# Fitting a nanobody to a bacterial nucleotidyltransferase domain

A binder at this site had to cover a greasy surface while accommodating the polar groups beside it. The target, a bacterial nucleotidyltransferase domain-containing protein, presented hydrophobic helix residues (F59, V60, F63, L69, L70) near a strand (I76 to L79) with available backbone groups and the acidic side chains D46 and D77. All structures and binding effects described here were computed, and none is an experimental result.

Target sequence: MGESSTSPTIVSRWLQSLPALLRRRHVSAAYLFGSWARGDADALSDVDLIVVAPSTRPFVDRFRDYPELLRSPVGIDLLIYTPEEFSRERRRNRFVRHAVREARRLV

Starting nanobody: QVQLQESGGGLVQAGGSLRLSCAASGSFNSLTGMGWYRQAPGKQREFVAISIGGLRIYAGSVKGRFTISRDNAKNTVYLQMNSLEPEDTAVYYCNVRYRGVDYWGQGTQVTVSA

Predicted complex (target, then binder):
Amino acid sequence: MGESSTSPTIVSRWLQSLPALLRRRHVSAAYLFGSWARGDADALSDVDLIVVAPSTRPFVDRFRDYPELLRSPVGIDLLIYTPEEFSRERRRNRFVRHAVREARRLV
Amino acid sequence: QVQLQESGGGLVQAGGSLRLSCAASGSFNSLTGMGWYRQAPGKQREFVAISIGGLRIYAGSVKGRFTISRDNAKNTVYLQMNSLEPEDTAVYYCNVRYRGVDYWGQGTQVTVSA
Repeated sequence: MGESSTSPTIVSRWLQSLPALLRRRHVSAAYLFGSWARGDADALSDVDLIVVAPSTRPFVDRFRDYPELLRSPVGIDLLIYTPEEFSRERRRNRFVRHAVREARRLV
Repeated sequence: QVQLQESGGGLVQAGGSLRLSCAASGSFNSLTGMGWYRQAPGKQREFVAISIGGLRIYAGSVKGRFTISRDNAKNTVYLQMNSLEPEDTAVYYCNVRYRGVDYWGQGTQVTVSA
């Protein structure tokens, strides 16, 4: 009896629009990882996303440059790094290394 | 005036789990940020996680181990902490940012023993 208000077509269409949305925001790179990248996601699965872009904002506030993400029909686990931070996190953070290895690059 | 009440802290062995809760007074929408910071003895308060709109943002040190969630009907935010390490020992503070103002709970102690 589970009726979901989020259809697979709505989520898929939004995901297909994501690279263009991020390119309009001039990101340096973006990586989709987790279940959507592995191909074992369903319409209720959260999207795992790394964005690499220059920023002068504190880490916690960088999402403010991406208002379209706040309106996502699916939950987003979001990491926004500067290019320098991303290089460092790839070396030092086991989670980030694994995420990038399985990722599908969007930008 | 926003009032925040945390619960769920305690003592746990390394590798263990805890779930923190924070109930907020007031009437917020999903675009109000609700989240968690922590402060270890002798250190500055640091960001842990925030839920705002459809986004969840985590500090890199906790991503993959901690999960933030919220129940907007109960005006409550949760932090599920798995695979806890001694370095996670801190007072954990609930935070709501509302109309440009940060509101803080009293904090709940989390202690992770080796």

Residues are numbered sequentially along each chain, without an antibody numbering scheme. Each round modified the parent sequence, meaning the best design up to that point.

## Round 1: L55Y

Binder L55, in CDR2, packed against target F63, L69, L70, I76 and L78. The model suggested that L55Y left affinity far lower than before. No reliable pose emerged, perhaps because this hydrophobic pocket could not accommodate a large ring tipped with a polar hydroxyl. Leucine stayed.

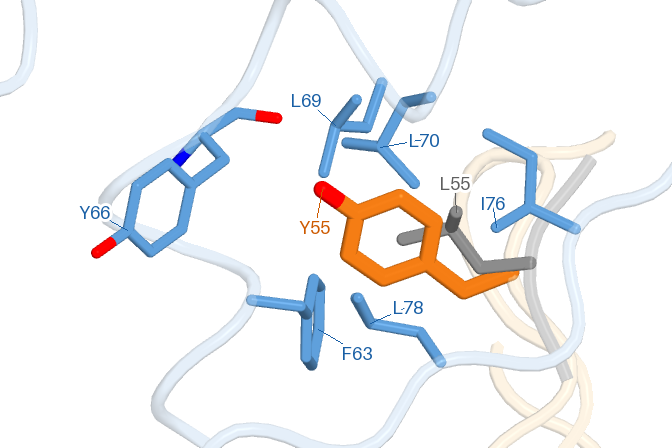
L55Y overlaid on the parent pose near target F63, L70 and L78, with the old side chain gray, the new one orange and target residues blue. Dashes in these pictures mark polar contacts in a single prediction; only those that persist from model to model count as bonds in the text.

## Round 2: I52T and R56L

In CDR2, I52 rested on target F63 and L70. R56 formed salt bridges with target D46 and D77, and backbone hydrogen bonds with I76 and L78. The binder with I52T and R56L was predicted to be much weaker than the parent sequence. It docked differently, with T52 on target F59 and L56 lacking a steady partner. Losing hydrophobic bulk, positive charge or both could have been responsible, and neither replacement was kept.

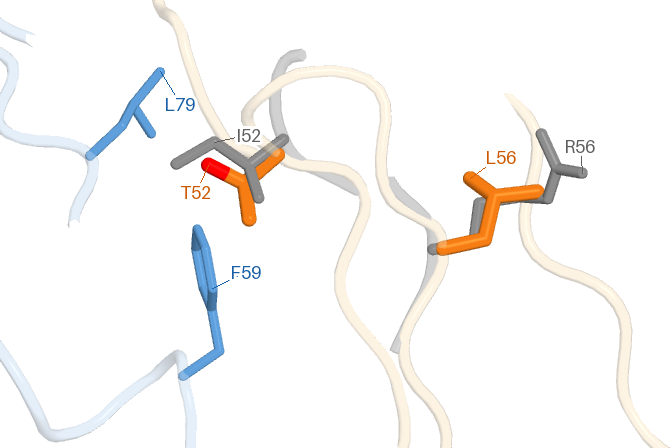
I52T and R56L near target F59 and L79, with the old binder overlaid on the new pose.

## Round 3: G54P

CDR2 residue G54 made backbone hydrogen bonds with target L70 and I76. When G54P was introduced, the modelled complex was tighter. Proline kept the bond to I76 and packed on target L70 and S72, although the bond to L70 disappeared, as did binder I52's contact with that residue. The ring probably compensated by adding nonpolar surface and stiffening the loop. G54P entered the parent sequence.

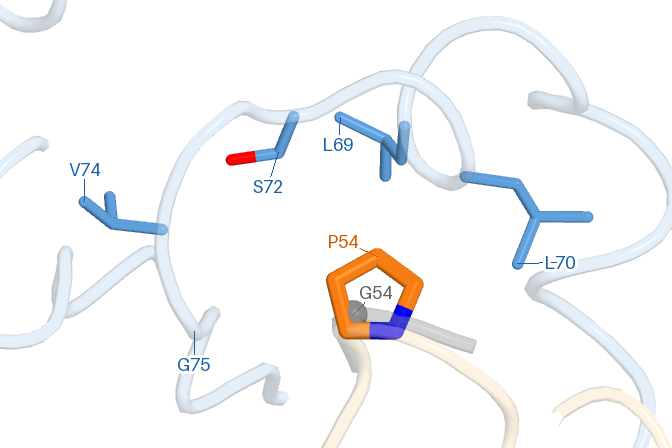
G54P beside target L70, S72 and V74.

## Round 4: Y98A

Y98, in CDR3, had no steady target contact. Computed binding for Y98A fell far below that of the parent sequence. Alanine made no steady contact either, yet the pose changed. The tyrosine may have supported the nanobody's own loop structure, and it was retained.

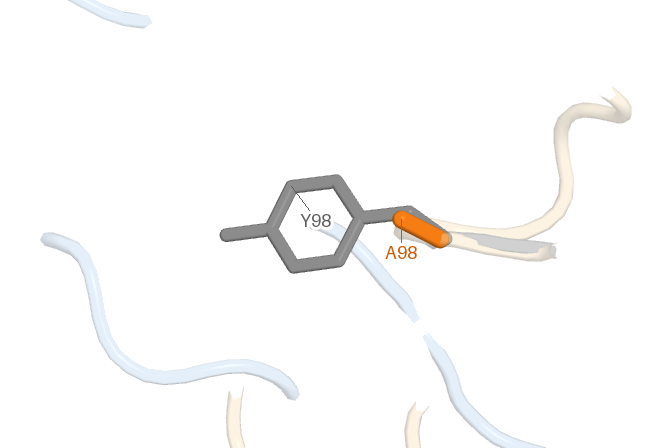
Y98A, with the old binder overlaid on the new pose.

## Round 5: L31I and P54G

L31, in CDR1, grazed target L70, while P54 packed on L70 and S72. Together, L31I and P54G underperformed the parent sequence in predicted binding. I31 had no steady contact, and G54 kept only the backbone bond to target I76. The decline was consistent with round 3, although a contribution from L31I could not be excluded. The pair was discarded.

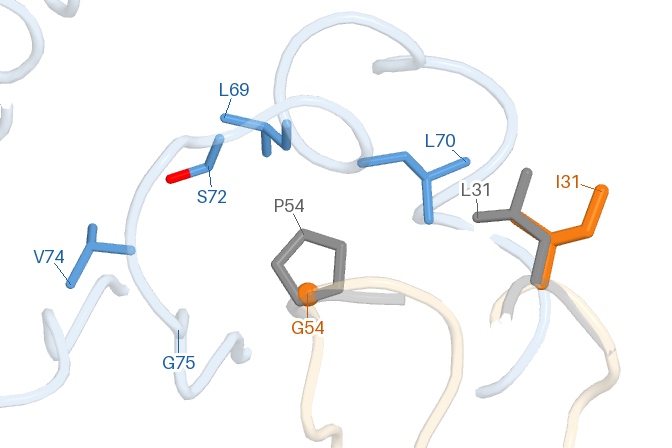
L31I and P54G, with target L70, S72 and V74.

## Round 6: N29S

CDR1 residue N29 made no lasting contact with the target. The model indicated that N29S left affinity greatly reduced. The variant had no convincing pose, a result the contacts did not explain. Asparagine remained.

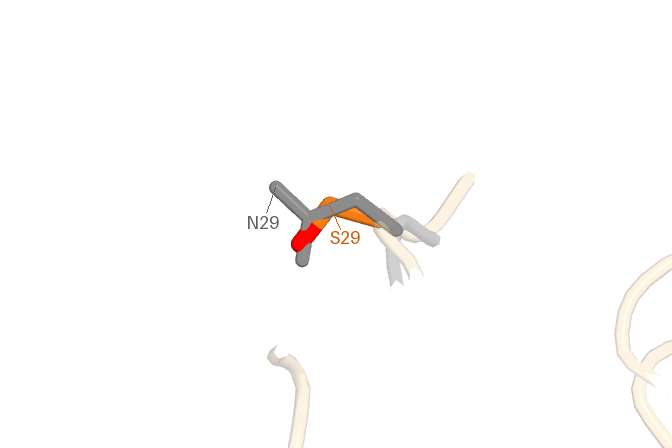
N29S overlaid on the parent pose.

## Round 7: L31K and L55F

L31 brushed target L70, and L55 occupied the hydrophobic pocket. The binder carrying L31K and L55F was a weaker predicted hit than the parent sequence. F55 reached the same target residues as leucine, but binder P54 lost target S72, and K31 found no steady partner. The ring may have displaced the loop slightly, or the lysine may have been unfavorable. Both were dropped.

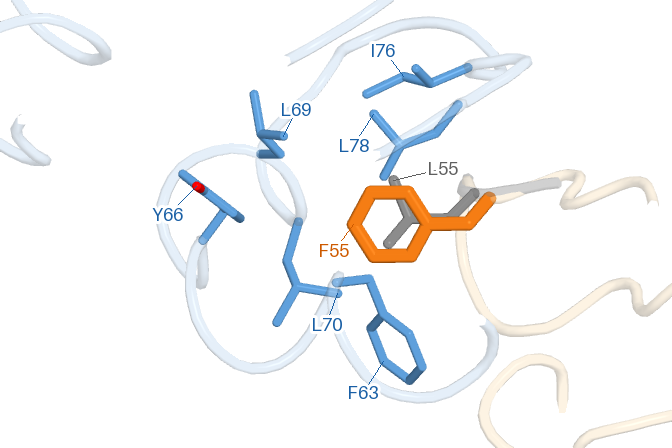
L55F among target F63, L69, L70, I76 and L78.

## Round 8: F28I and L31I

In CDR1, F28 had no steady target contact and L31 only skimmed target L70. With F28I and L31I introduced, the complex was predicted to be far weaker. No dependable pose was found. Removing the aromatic ring might have disturbed the loop's internal packing, but the replacements were not separated, and neither was adopted.

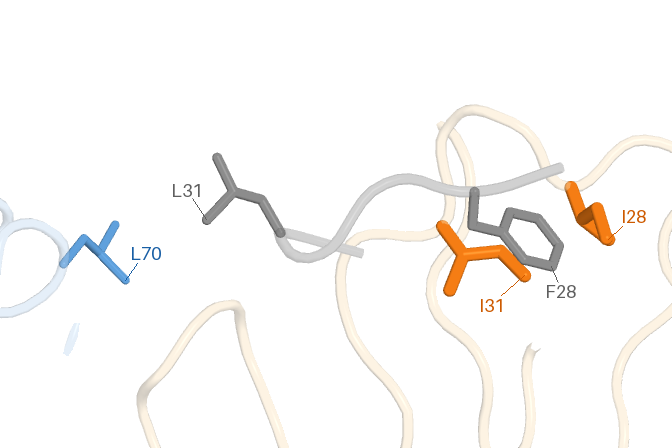
F28I and L31I overlaid on the parent pose, with target L70.

## Round 9: G53A

G53, in CDR2, had no persistent target partner. The computed effect of G53A on binding was roughly flat. Alanine lightly touched target L70, suggesting room for a methyl group but little to gain from it. The parent sequence kept glycine.

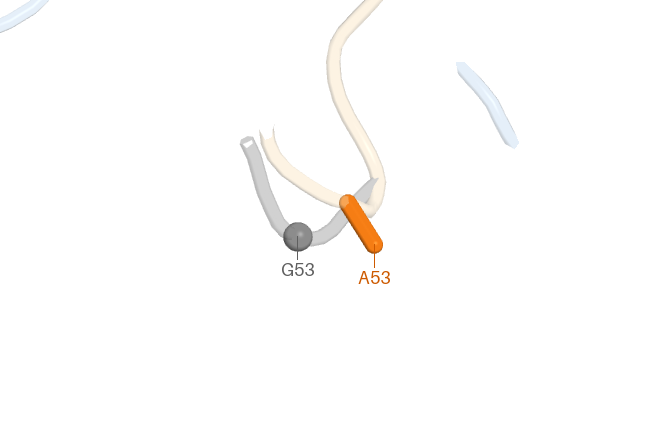
G53A in the binder's CDR2.

## Round 10: R56L

R56 paired with target D46 and D77 while its backbone bonded to the target strand. On its own, R56L fell far short of the parent sequence in predicted binding. No reliable pose remained. Leucine can form the same backbone bonds but cannot neutralize carboxylates, so the lost charge was the likely cause, and could have accounted for round 2 as well. Arginine was retained.

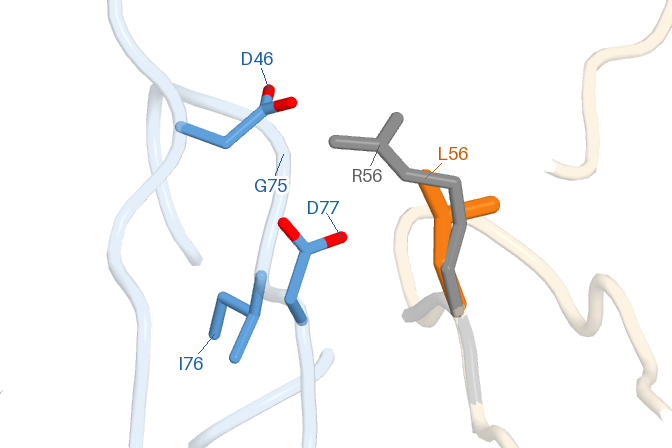
R56L overlaid on the parent pose near target D46, I76 and D77.

## Round 11: L31P

L31 lay at the edge of the interface, just reaching target L70. According to the model, L31P left affinity much lower than before. The pose changed, and P31 made no steady contact. Proline's restricted backbone may have reshaped CDR1, and the replacement was set aside.

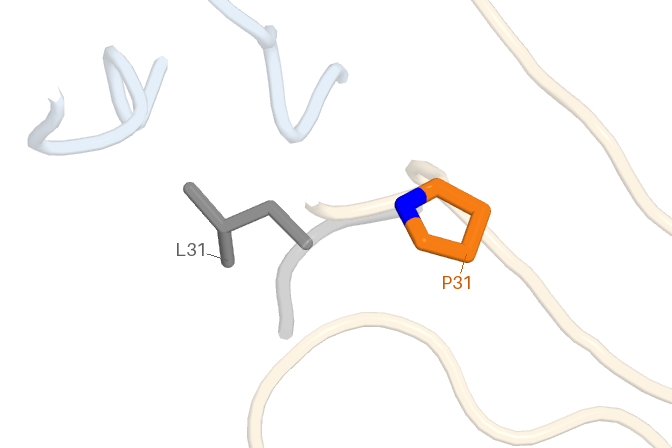
L31P, with the old binder overlaid on the new pose.

## Round 12: I52S and R97Y

I52 packed on target F63. R97, in CDR3, formed a salt bridge with target D61 but also lay near the like-charged R64. With I52S and R97Y, the binder was expected to bind more weakly than the parent sequence. S52 still touched target F63, and Y97 packed on R64. Relief of the repulsion apparently did not offset the lost salt bridge, the smaller side chain at 52, or both. Neither replacement advanced.

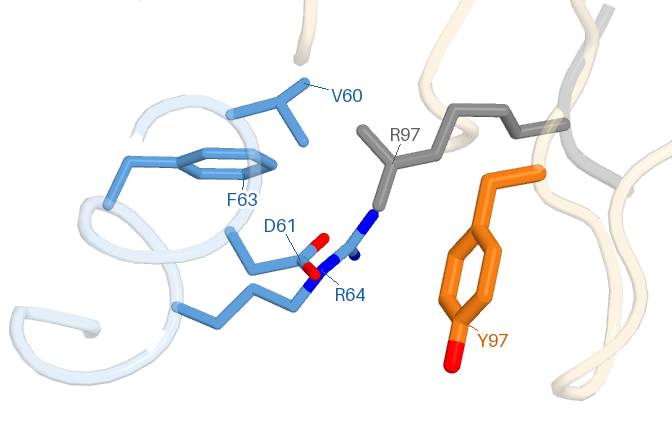
R97Y near target V60, D61 and R64.

## Round 13: L31F

Again, L31 had only its faint contact with target L70. When L31F was introduced, the modelled complex was much weaker. It had no well-defined pose. So slight a contact hardly explained this, and the ring may instead have crowded CDR1. The parent sequence was unchanged.

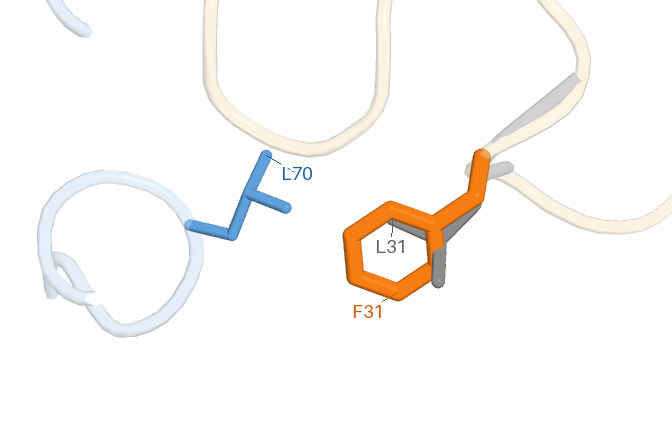
L31F overlaid on the parent pose beside target L70.

## Round 14: A59D

Binder A59, in CDR2, lightly touched target F59. The computed effect of A59D was strongly negative for binding. The pose shifted, the aspartate had no steady partner, and binder G60 lost its backbone hydrogen bond to target N93. A carboxylate was probably costly beside this nonpolar surface, and alanine stayed.

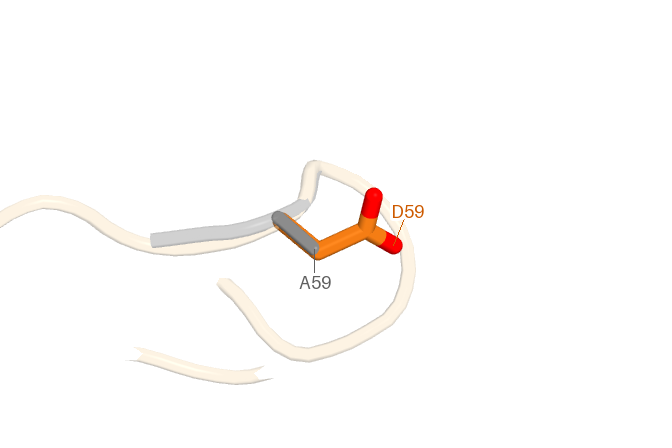
A59D, with the old binder overlaid on the new pose.

## Round 15: D102E

CDR3 residue D102 did not steadily touch the target. D102E outperformed the parent sequence in predicted binding. Glutamate made no steady contact either, but binder R97 now packed on target V60. The longer side chain may have acted indirectly by repositioning CDR3. D102E was carried forward.

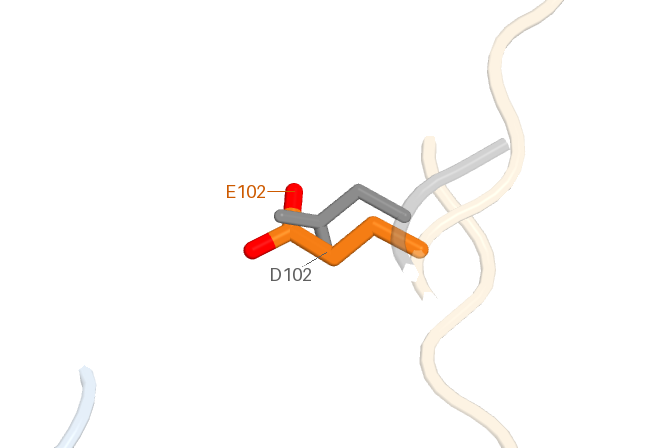
D102E in the binder's CDR3.

## Round 16: P54V and L55E

P54 lay against target L70 and S72, and L55 filled the adjacent pocket. The model suggested that P54V with L55E left affinity far below its previous level. No credible pose was obtained. Burying a charge among hydrophobic side chains was a likely penalty, although losing proline could also have contributed. Both were rejected.

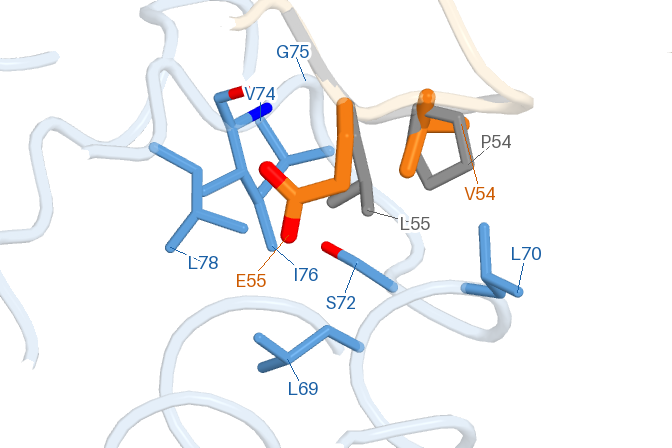
P54V and L55E overlaid on the parent pose near target L70, S72, I76 and L78.

## Round 17: L31I and Y58T

L31 grazed target L70, while Y58, in CDR2, made light contacts with target F59, D77, L78 and L79. The binder with L31I and Y58T was a stronger predicted hit than the parent sequence. I31 had no steady contact, and T58 only brushed target F59 and L79. Threonine favors extended backbones and may have suited the segment beside the target strand, but neither replacement was tested alone. Both were kept.

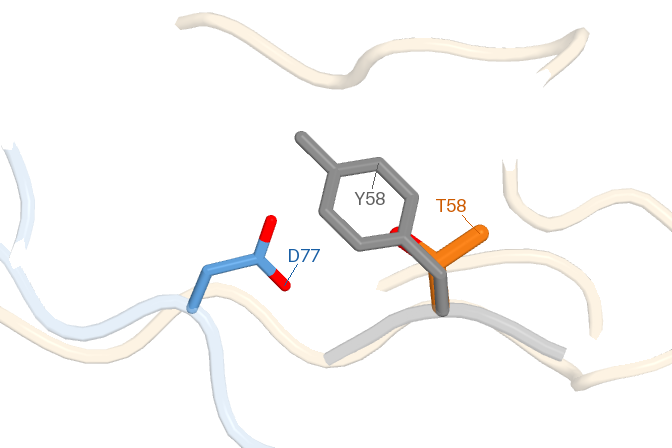
Y58T near target D77.

## The final design

The best design combined L31I, G54P, Y58T and D102E. It was predicted to bind far better than the starting nanobody, and its interface was modelled with confidence.

Final nanobody: QVQLQESGGGLVQAGGSLRLSCAASGSFNSITGMGWYRQAPGKQREFVAISIGPLRITAGSVKGRFTISRDNAKNTVYLQMNSLEPEDTAVYYCNVRYRGVEYWGQGTQVTVSA

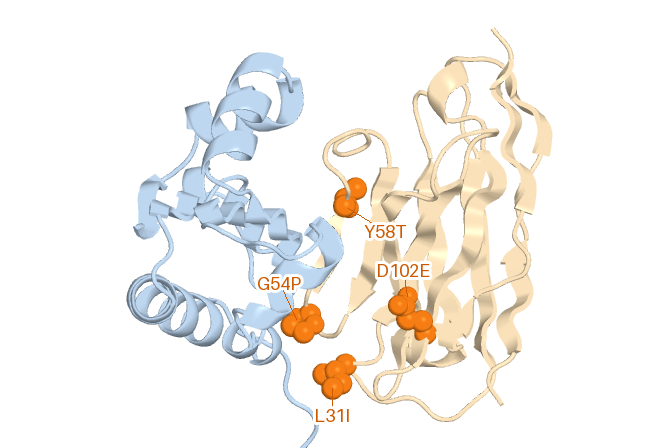
The final complex, with the target pale blue, the binder pale orange and side chains that differ from the start as orange spheres.

## What this target wants from a binder

The predictions favored an interface centered on CDR2: proline at 54 against target L70 and S72, leucine at 55 in the hydrophobic pocket, and arginine at 56 facing the acidic patch, with backbone bonds to target I76 and L78. Binder F47, I50, I52 and I57 supplied nonpolar cover for target F59, V60 and F63. In the final model, binder R56, K63 and R97 paired with target D46, D77 and D61, respectively.

The predictions disfavored removing the charge at binder position 56, placing an acid at 59, and putting proline or phenylalanine at 31. Every variant with an aromatic or acidic residue at 55, or a small polar one at 52, also fared worse, though most carried a second replacement. Finally, the models favored keeping binder N29 and Y98 and using glutamate at 102, so residues without steady target contacts could not be treated as free to vary.